Client: The target is a UbiC transcription regulator-associated domain-containing protein from Enterococcus.

Target sequence: MITSDLKTNLNNSFKEMISHIILNSSVRLDEFHASVEDEILSIEFDIPLSIDTLRKIEFFEGDKLLSECSVFVPVNGDTLFKYRVEVK

Starting minibinder: GKHSLTITWEVYLNSKKLSEEQLKKLREAKDRQRDDIIAKAKKRGLRPRVVSDGDYDEIFVTDPKTGELRAYAILEIDPNKPKPAFRVTYYN

This is the structural model for those sequences.
Amino acid sequence: MITSDLKTNLNNSFKEMISHIILNSSVRLDEFHASVEDEILSIEFDIPLSIDTLRKIEFFEGDKLLSECSVFVPVNGDTLFKYRVEVK
Amino acid sequence: GKHSLTITWEVYLNSKKLSEEQLKKLREAKDRQRDDIIAKAKKRGLRPRVVSDGDYDEIFVTDPKTGELRAYAILEIDPNKPKPAFRVTYYN
């Protein structure tokens, strides 16, 4: 059993570690919305229009890779990506 | 186990008034996303199952030893429905 306080603390720690996001191994994002609510970390960003197809999302703390996600998302304007982490 | 991470990602697409070219790209992306989920499941020794109906895929990934659901996805292209169009959950 992981307590509610610990789940929240773990996700707050992960949130605070993220300095930037890299898309497709080449496009850097320094701005994104991140929040912890109800023990869930939510990270949201608009996908830049310079990206034709989003294929990879990397979350970094400085030079250290924290997490990586492979996707296949075509970008055709107002495309919002949402990433949620829940400790169970 | 009793302690795991559940990761969900969603894409909120503006699917209304899509051009024929945009629809083709979206359908190709849906197929690649479905195939990627299946391939990753098989590489991990898990059992994928797909229920398909046109521009809709529902994907279940189960552990063959326990029957537990390890991933679930809905990949849908429907200009008349609200977001999200792609939703993928991994139960780690």
């Amino acid at each position: 059993m992981i307590t509610s306080d610990l789940k929240t603390n773990l996700n707050n720690s992960f949130k605070e570690m993220i300095s930037h996001i890299i898309l497709n191994s080449s496009v850097r994002l320094d701005e994104f919305h991140a929040s912890v609510e109800d023990e869930i970390l939510s990270i949201e960003f608009d996908i830049p229009l310079s990206i034709d197809t989003l294929r990879k999302i990397e979350f970094f703390e400085g030079d250290k890779l924290l997490s990586e996600c492979s996707v296949f998302v075509p970008v055709n304007g107002d495309t919002l990506f949402k990433y949620r982490v829940e400790v169970k | 186990g009793k302690h795991s991470l559940t990761i969900t990602w969603e894409v909120y697409l503006n699917s209304k008034k899509l051009s024929e070219e945009q629809l083709k790209k979206l359908r190709e992306a849906k197929d690649r996303q479905r195939d990627d989920i299946i391939a990753k499941a098989k590489k991990r020794g898990l059992r994928p199952r797909v229920v398909s109906d046109g521009d809709y895929d529902e994907i279940f990934v189960t552990d063959p030893k326990t029957g537990e659901l390890r991933a679930y996805a809905i990949l849908e292209i429907d200009p008349n429905k609200p977001k999200p169009a792609f939703r993928v959950t991994y139960y780690n």

Consultant: Every structure and binding effect here is computed, with none measured by experiment.

Client: Is binding to the target preserved, improved or reduced following P84Y?

Consultant: Reduced, by prediction. The binder's Pro84, in its fifth strand, has no steady contact with the target, and with tyrosine there the variant cannot be placed reliably. The contacts don't explain the drop. The starting design remains the baseline.

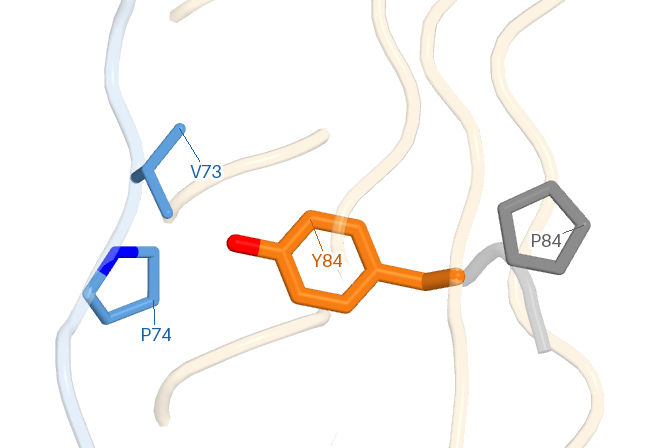
P84Y near the target's Val73 and Pro74, with the old side chain gray, the new one orange and target residues blue. Each close-up shows one of several predicted models, with close polar atoms joined by dashes; the text goes by what most predictions agree on, which may be fewer bonds.

Client: Gain, loss or no change from Q33E with K40R?

Consultant: A predicted loss. In the binder's first helix, Gln33 lies against the target's Phe72 and hydrogen bonds to its backbone, while Lys40 only grazes the target's Ser70. The variant's pose is uncertain. Glutamate lacks glutamine's hydrogen-bond donor, which may matter, but the two edits can't be separated.

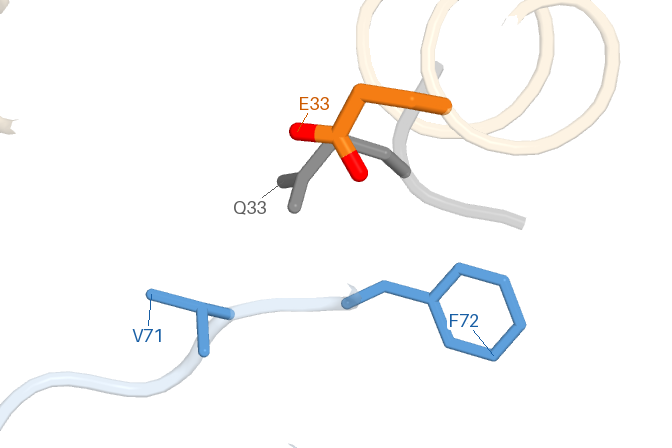
Q33E beside the target's Val71 and Phe72.

Client: I need a binder at least as good as the baseline. Does H3N with Y12F clear that bar?

Consultant: No, it is predicted to fall short. Both sit in the binder's first strand. His3 touches the target's Met1 and Ile2 and hydrogen bonds to the Met1 backbone. Tyr12 pairs with the backbone of the target's Leu80 and rests on Leu80 and Lys82. No dependable pose emerges to show which edit is responsible.

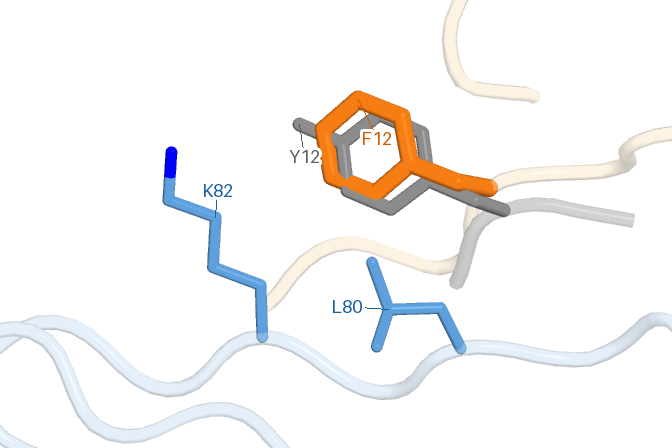
Y12F with the target's Leu80 and Lys82.

Client: Would E10Y with K83N hurt the binder's grip on the target?

Consultant: Yes, the pair is expected to weaken binding. Glu10, in the binder's first strand, makes a backbone hydrogen bond with the target's Lys82; the binder's Lys83, in the fifth strand, has no lasting contact. The variant's placement is unclear, and either edit could be the cause.

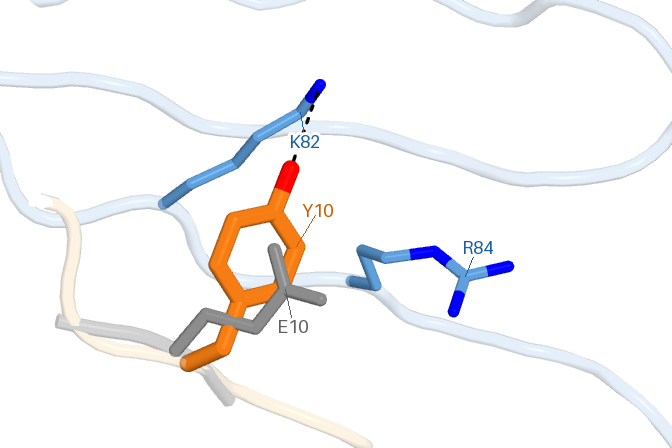
E10Y near the target's Lys82 and Arg84.

Client: Which better describes the E10N variant: a stronger binder than the baseline, or a weaker one?

Consultant: A weaker one in the model, with no trustworthy pose. Asparagine could in principle keep the same backbone bond, so the side chain seems to matter. The target's Lys82 and Arg84 are nearby, and I infer that these positive residues favor the negative charge of the binder's Glu10.

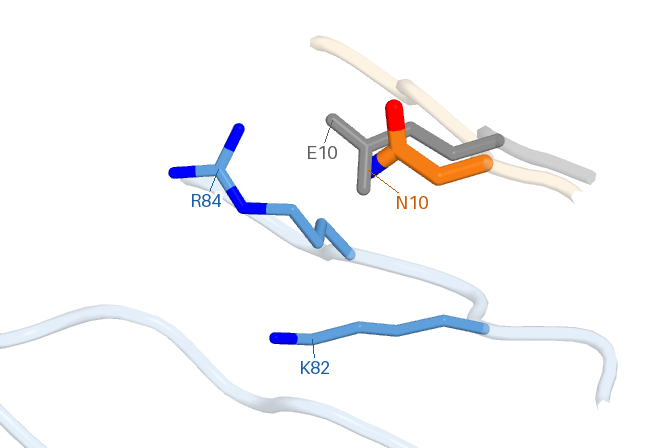
E10N alongside the target's Lys82 and Arg84.

Client: Is W9K expected to increase the binder's affinity for the target?

Consultant: No; a decrease is expected. The binder's Trp9 reaches from the first strand onto the target's Cys69, Val71 and Phe81. The lysine variant finds no clear position, plausibly because a slim, charged side chain covers that hydrophobic patch poorly.

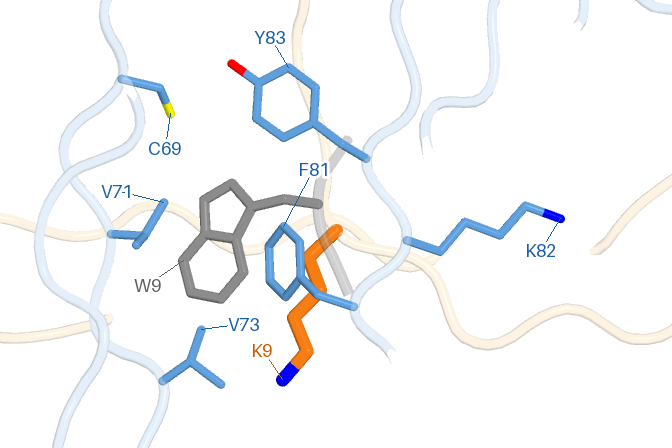
W9K among the target's Cys69, Val71, Val73, Phe81, Lys82 and Tyr83.

Client: Is binding preserved, improved or reduced following S4V with V11I?

Consultant: The prediction is reduced binding. In the binder's first strand, Ser4 pairs with the backbone of the target's Lys88, and Val11 nestles against the target's Val73 and Phe81. Both new residues usually suit strands. Isoleucine might crowd a snug site, but with two edits and an unresolved pose, that is a guess.

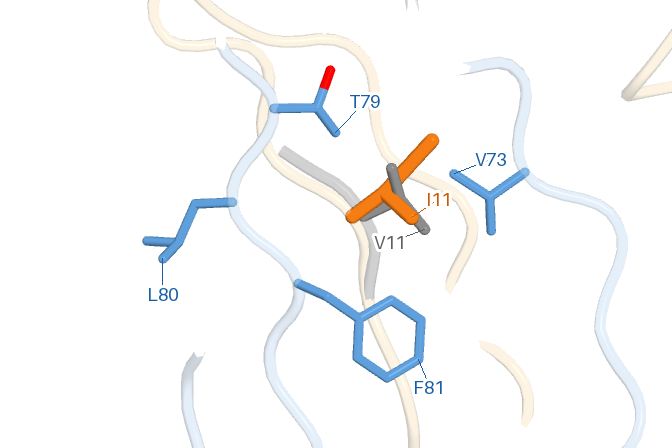
V11I with the target's Val73, Thr79, Leu80 and Phe81.

Client: Gain, loss or no change from K25Y?

Consultant: A computed loss. Lys25, in the binder's first helix, forms a salt bridge with the target's Asp52. Neutral tyrosine cannot do that, which may account for the result, although the variant's own pose is too doubtful to confirm it.

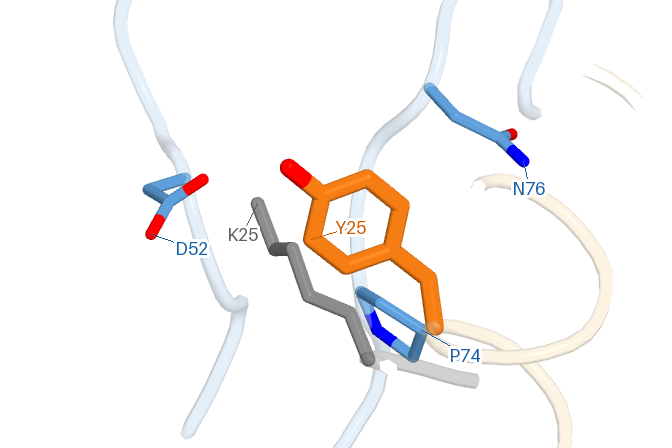
K25Y laid onto the earlier design's pose, near the target's Asp52, Pro74 and Asn76.

Client: Does E10R with A29L at least match the baseline?

Consultant: No, it falls short in the predictions and settles into no definite pose. The binder's Glu10, paired with the target's Lys82, becomes positive beside positive neighbors. Ala29, in the binder's first helix, sits against the target's Pro74, where leucine may not fit. Either could contribute.

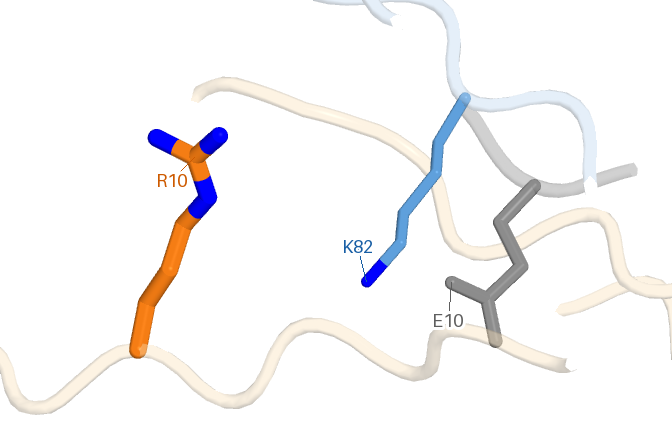
E10R laid onto the earlier design's pose, beside the target's Lys82.

Client: Would A29D with K40R hurt the binder's grip?

Consultant: Yes, weaker binding is predicted. Aspartate brings a charge to where the binder's Ala29 meets the target's nonpolar Pro74, which looks unfavorable. The binder's Lys40, at the fringe near the target's Ser70, changes too, and there is no firm pose to help divide the blame. The baseline is still the starting design.

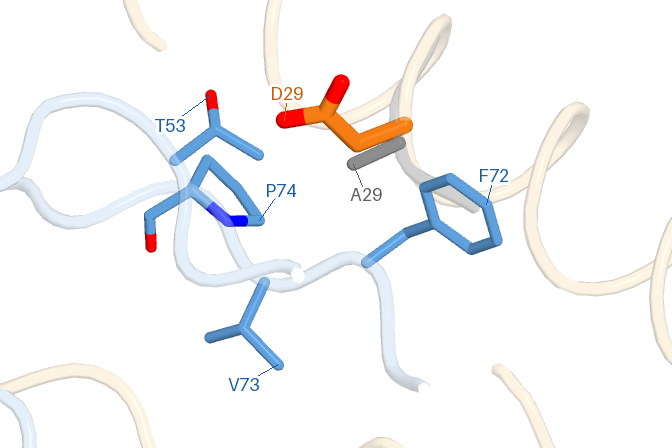
A29D laid onto the earlier design's pose, near the target's Thr53, Phe72, Val73 and Pro74.

Client: Is the variant with H3N alone a stronger binder than the baseline, or a weaker one?

Consultant: A stronger binder, as modelled, and it becomes the baseline. The binder's Asn3 still touches the target's Met1 and Ile2, without histidine's hydrogen bond. Elsewhere, the binder's Lys25 gains contact with the target's Pro74 and its Ala29 with Phe72, while its Thr6 leaves the target's Lys88. The local contacts don't explain the gain. It does cast suspicion on Y12F in the earlier pairing.

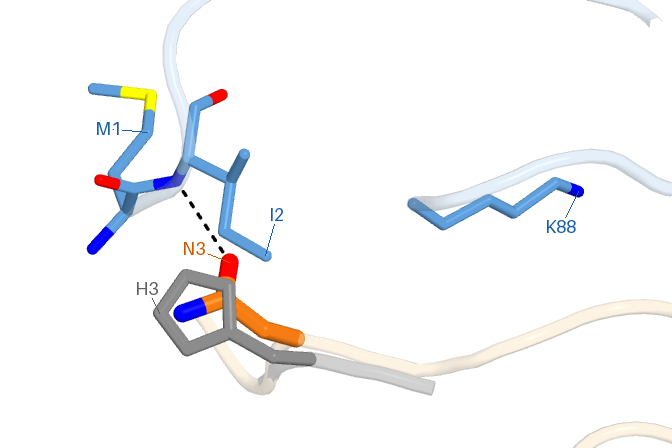
H3N with the target's Met1, Ile2 and Lys88.

Client: Is L26V expected to increase affinity?

Consultant: No; a large decrease is expected. Leu26, in the binder's first helix, leans on the target's Pro74, and the valine variant has no convincing pose. Valine is shorter and less suited to helices, so it probably supports that contact poorly.

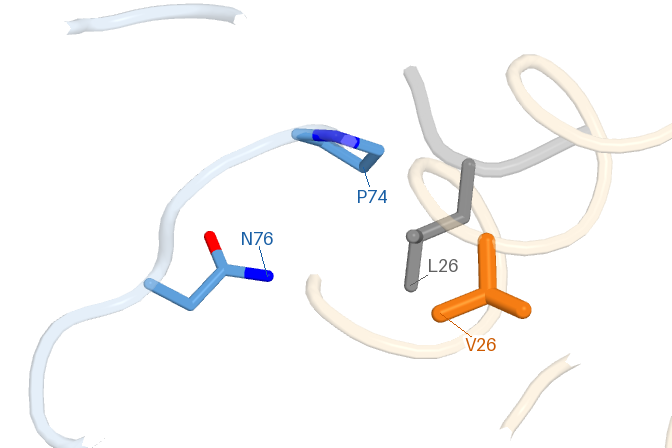
L26V near the target's Pro74 and Asn76.

Client: Is binding preserved, improved or reduced following L26W?

Consultant: Greatly improved, by prediction, so L26W joins H3N in the baseline. The binder's Trp26 keeps leucine's contact with the target's Pro74 and adds a hydrogen bond to the target's Asn76. A broad ring with an NH donor seems well suited to a loop offering both proline and polar groups. Along the strand, the binder's Thr8 gains contact with the target's Arg84, while its Val11 loses the target's Phe81.

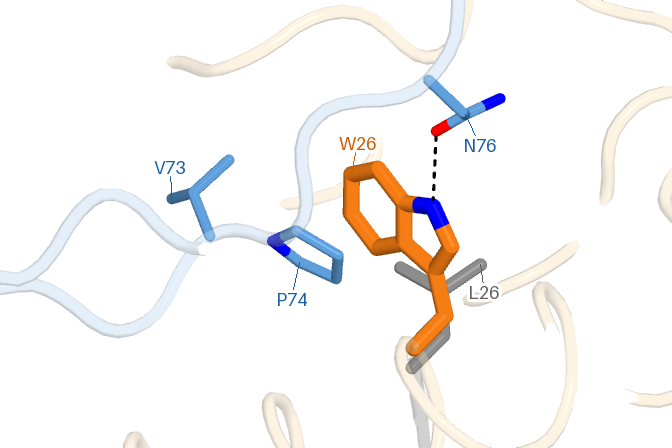
L26W beside the target's Val73, Pro74 and Asn76.

Client: Gain, loss or no change from S15A with P84Y?

Consultant: A predicted gain, and both edits are carried forward. The binder's loop position 15 makes no steady contact before or after, but its Tyr84 now reaches the target's Val73, which proline did not. The binder's Val11 picks up the target's Thr79 and Phe81, and its Leu13 picks up Gly77. Its Leu5, Trp9 and Tyr12 lose side-chain contact with the target's Val87, Cys69 and Leu80, respectively.

P84Y alone set the starting design back, so any benefit from it apparently depends on S15A or the edits already adopted. Neither member of this pair can take sole credit.

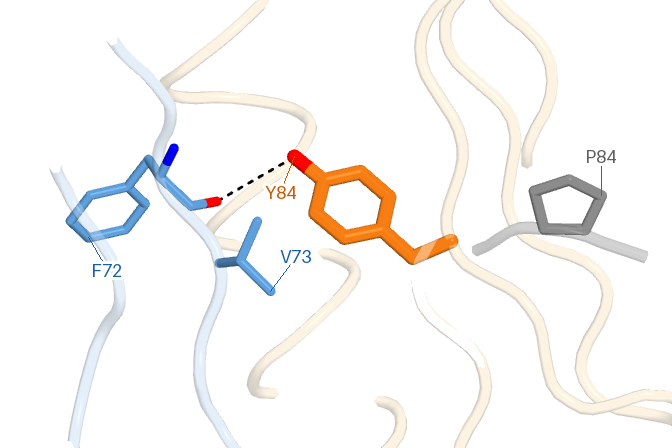
P84Y with the target's Phe72 and Val73.

Client: I still need at least the baseline's binding. Does A29V clear that bar?

Consultant: No, it is predicted to fall far short. The binder's Ala29 is tucked against the target's Phe72 and Pro74, and with valine the complex cannot be modelled with confidence. Even this small enlargement is costly, suggesting a tight space, though valine's poor fit in helices may add to it.

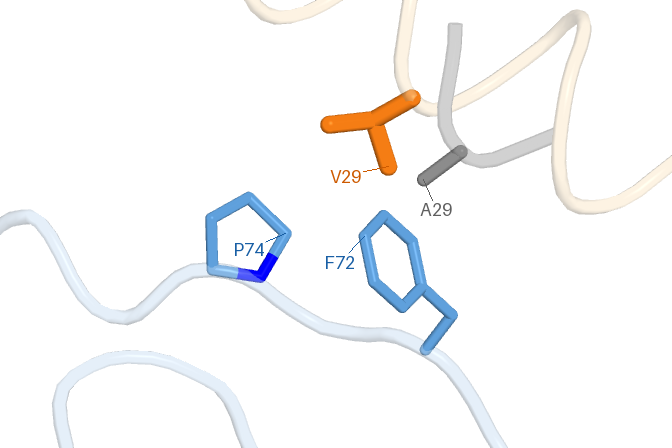
A29V against the target's Phe72 and Pro74.

Client: Would L18M with A29R hurt the binder's grip?

Consultant: Yes, the model has it weakening binding sharply, with the pose left in doubt. The binder's Leu18, in a loop, merely brushes the target's Asn76, whereas its Ala29 lies close against Phe72 and Pro74. Arginine is the likelier culprit, given the valine result, but it isn't isolated here.

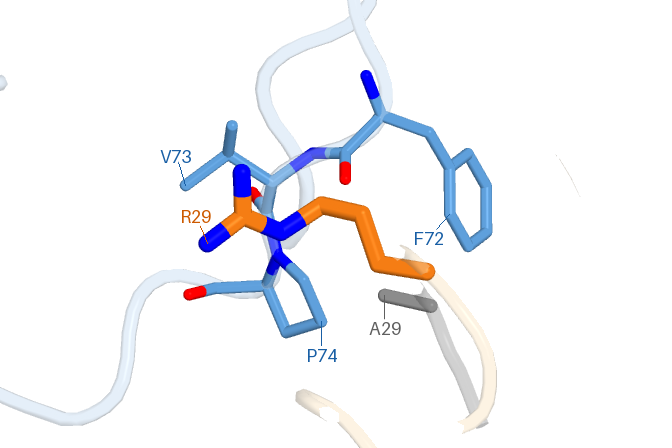
A29R laid onto the earlier design's pose, near the target's Phe72, Val73 and Pro74.

Client: Which better describes the Y90F variant: stronger than the baseline, or weaker?

Consultant: Neither; it is predicted to bind about equally. Position 90, in the binder's fifth strand, has no steady target contact with either ring, so the hydroxyl appears dispensable for binding. The baseline keeps Tyr90.

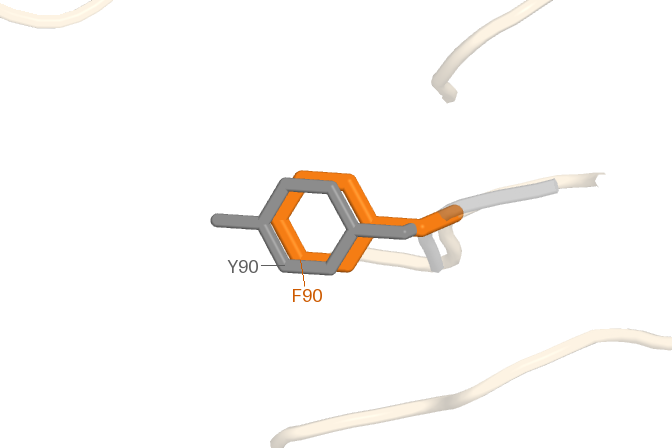
Y90F, with no target residue close enough to be drawn.

Client: Is W26F expected to increase affinity?

Consultant: No; a decrease is expected. In the current baseline, the binder's Trp26 touches the target's Pro74 and Asn76 and hydrogen bonds to the Pro74 backbone. Phenylalanine retains only the packing against Pro74. The binder's Gln22 also loses a backbone hydrogen bond to Asn76, and its Leu13 loses the target's Gly77, although its Gln33 and Asp36 gain contact with the target's Phe72. An aromatic ring alone seems insufficient; tryptophan's size and NH probably both help. Trp26 stays.

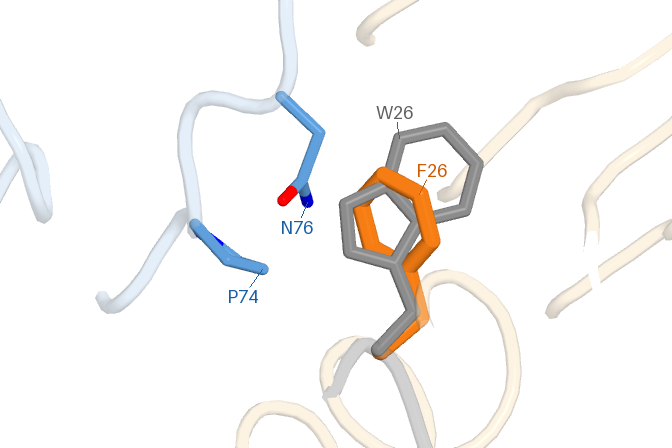
W26F near the target's Pro74 and Asn76.

Client: Is binding preserved, improved or reduced following Y12F with K40R?

Consultant: Greatly reduced, by prediction, so neither is kept. The binder's Phe12 retains the backbone bond to the target's Leu80 and the contact with Lys82, and adds packing against Leu80. Its Arg40 makes a new hydrogen bond to the target's Ser70. The binder's Leu5, Thr6 and Trp9 regain the target's Val87, Lys88 and Cys69, but its Val11 loses Thr79, and its Leu13 loses Asn76 and Gly77.

Loosening around that target loop may outweigh the additions, though the contacts don't clearly explain so large a drop. Neither edit appears alone in any variant, so the cause stays open.

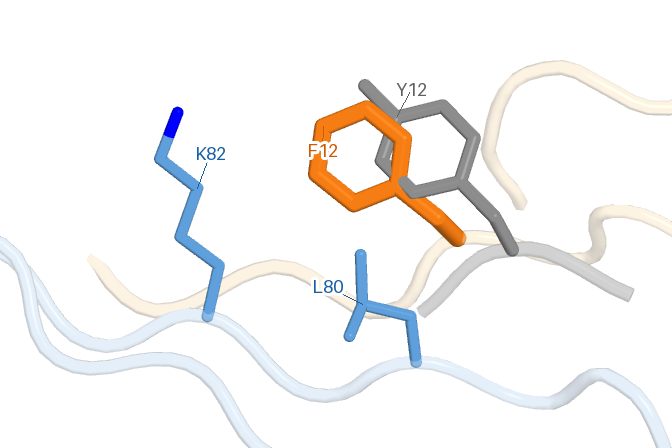
Y12F beside the target's Leu80 and Lys82.

Client: Which design comes out best overall?

Consultant: The one carrying H3N, S15A, L26W and P84Y. It is predicted to bind far better than the starting design, with a confidently modelled interface.

Final sequence: GKNSLTITWEVYLNAKKLSEEQLKKWREAKDRQRDDIIAKAKKRGLRPRVVSDGDYDEIFVTDPKTGELRAYAILEIDPNKPKYAFRVTYYN

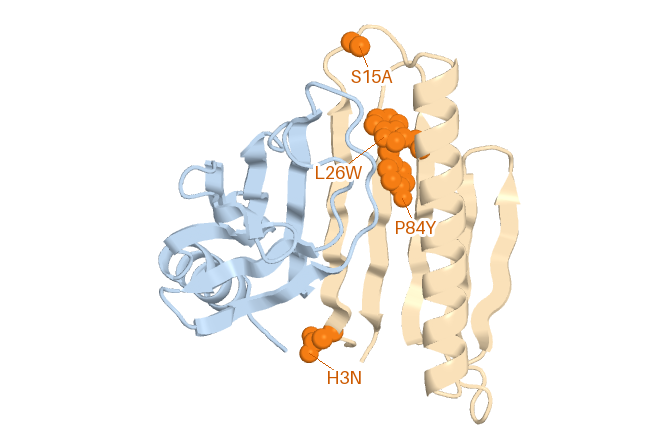
The whole final complex, with the target pale blue, the binder pale orange and side chains that differ from the start as orange spheres.

Client: What does this target want from a binder?

Consultant: The predictions favor a paired strand backed by a helix. The binder's residues 4, 6, 8, 10, 12 and 14 make backbone hydrogen bonds with the target's Lys88, Glu86, Arg84, Lys82, Leu80 and Asp78. Between them go hydrophobic side chains: the binder's Ile7 against the target's Tyr83, and its Trp9 and Val11 over the patch around Val73 and Phe81. The binder's position 10 favors an acid, and Glu10 forms a salt bridge with the target's Arg84 in the final model.

The helix holds the target's loop from Phe72 to Asn76. On the binder, the predictions favor tryptophan at 26 for packing and hydrogen bonding, and little alanine at 29, with Gln22 and Gln33 supplying further hydrogen bonds. Asparagine is preferred at binder position 3, while Tyr84, touching the target's Val73, is supported only alongside the other adopted edits.

They disfavor lysine at binder position 9, removing the acid at 10, tyrosine at 25, valine or phenylalanine at 26, and larger residues at 29. Y12F and K40R also deserve caution, since every variant containing either is predicted to bind more weakly, though always in company with another edit.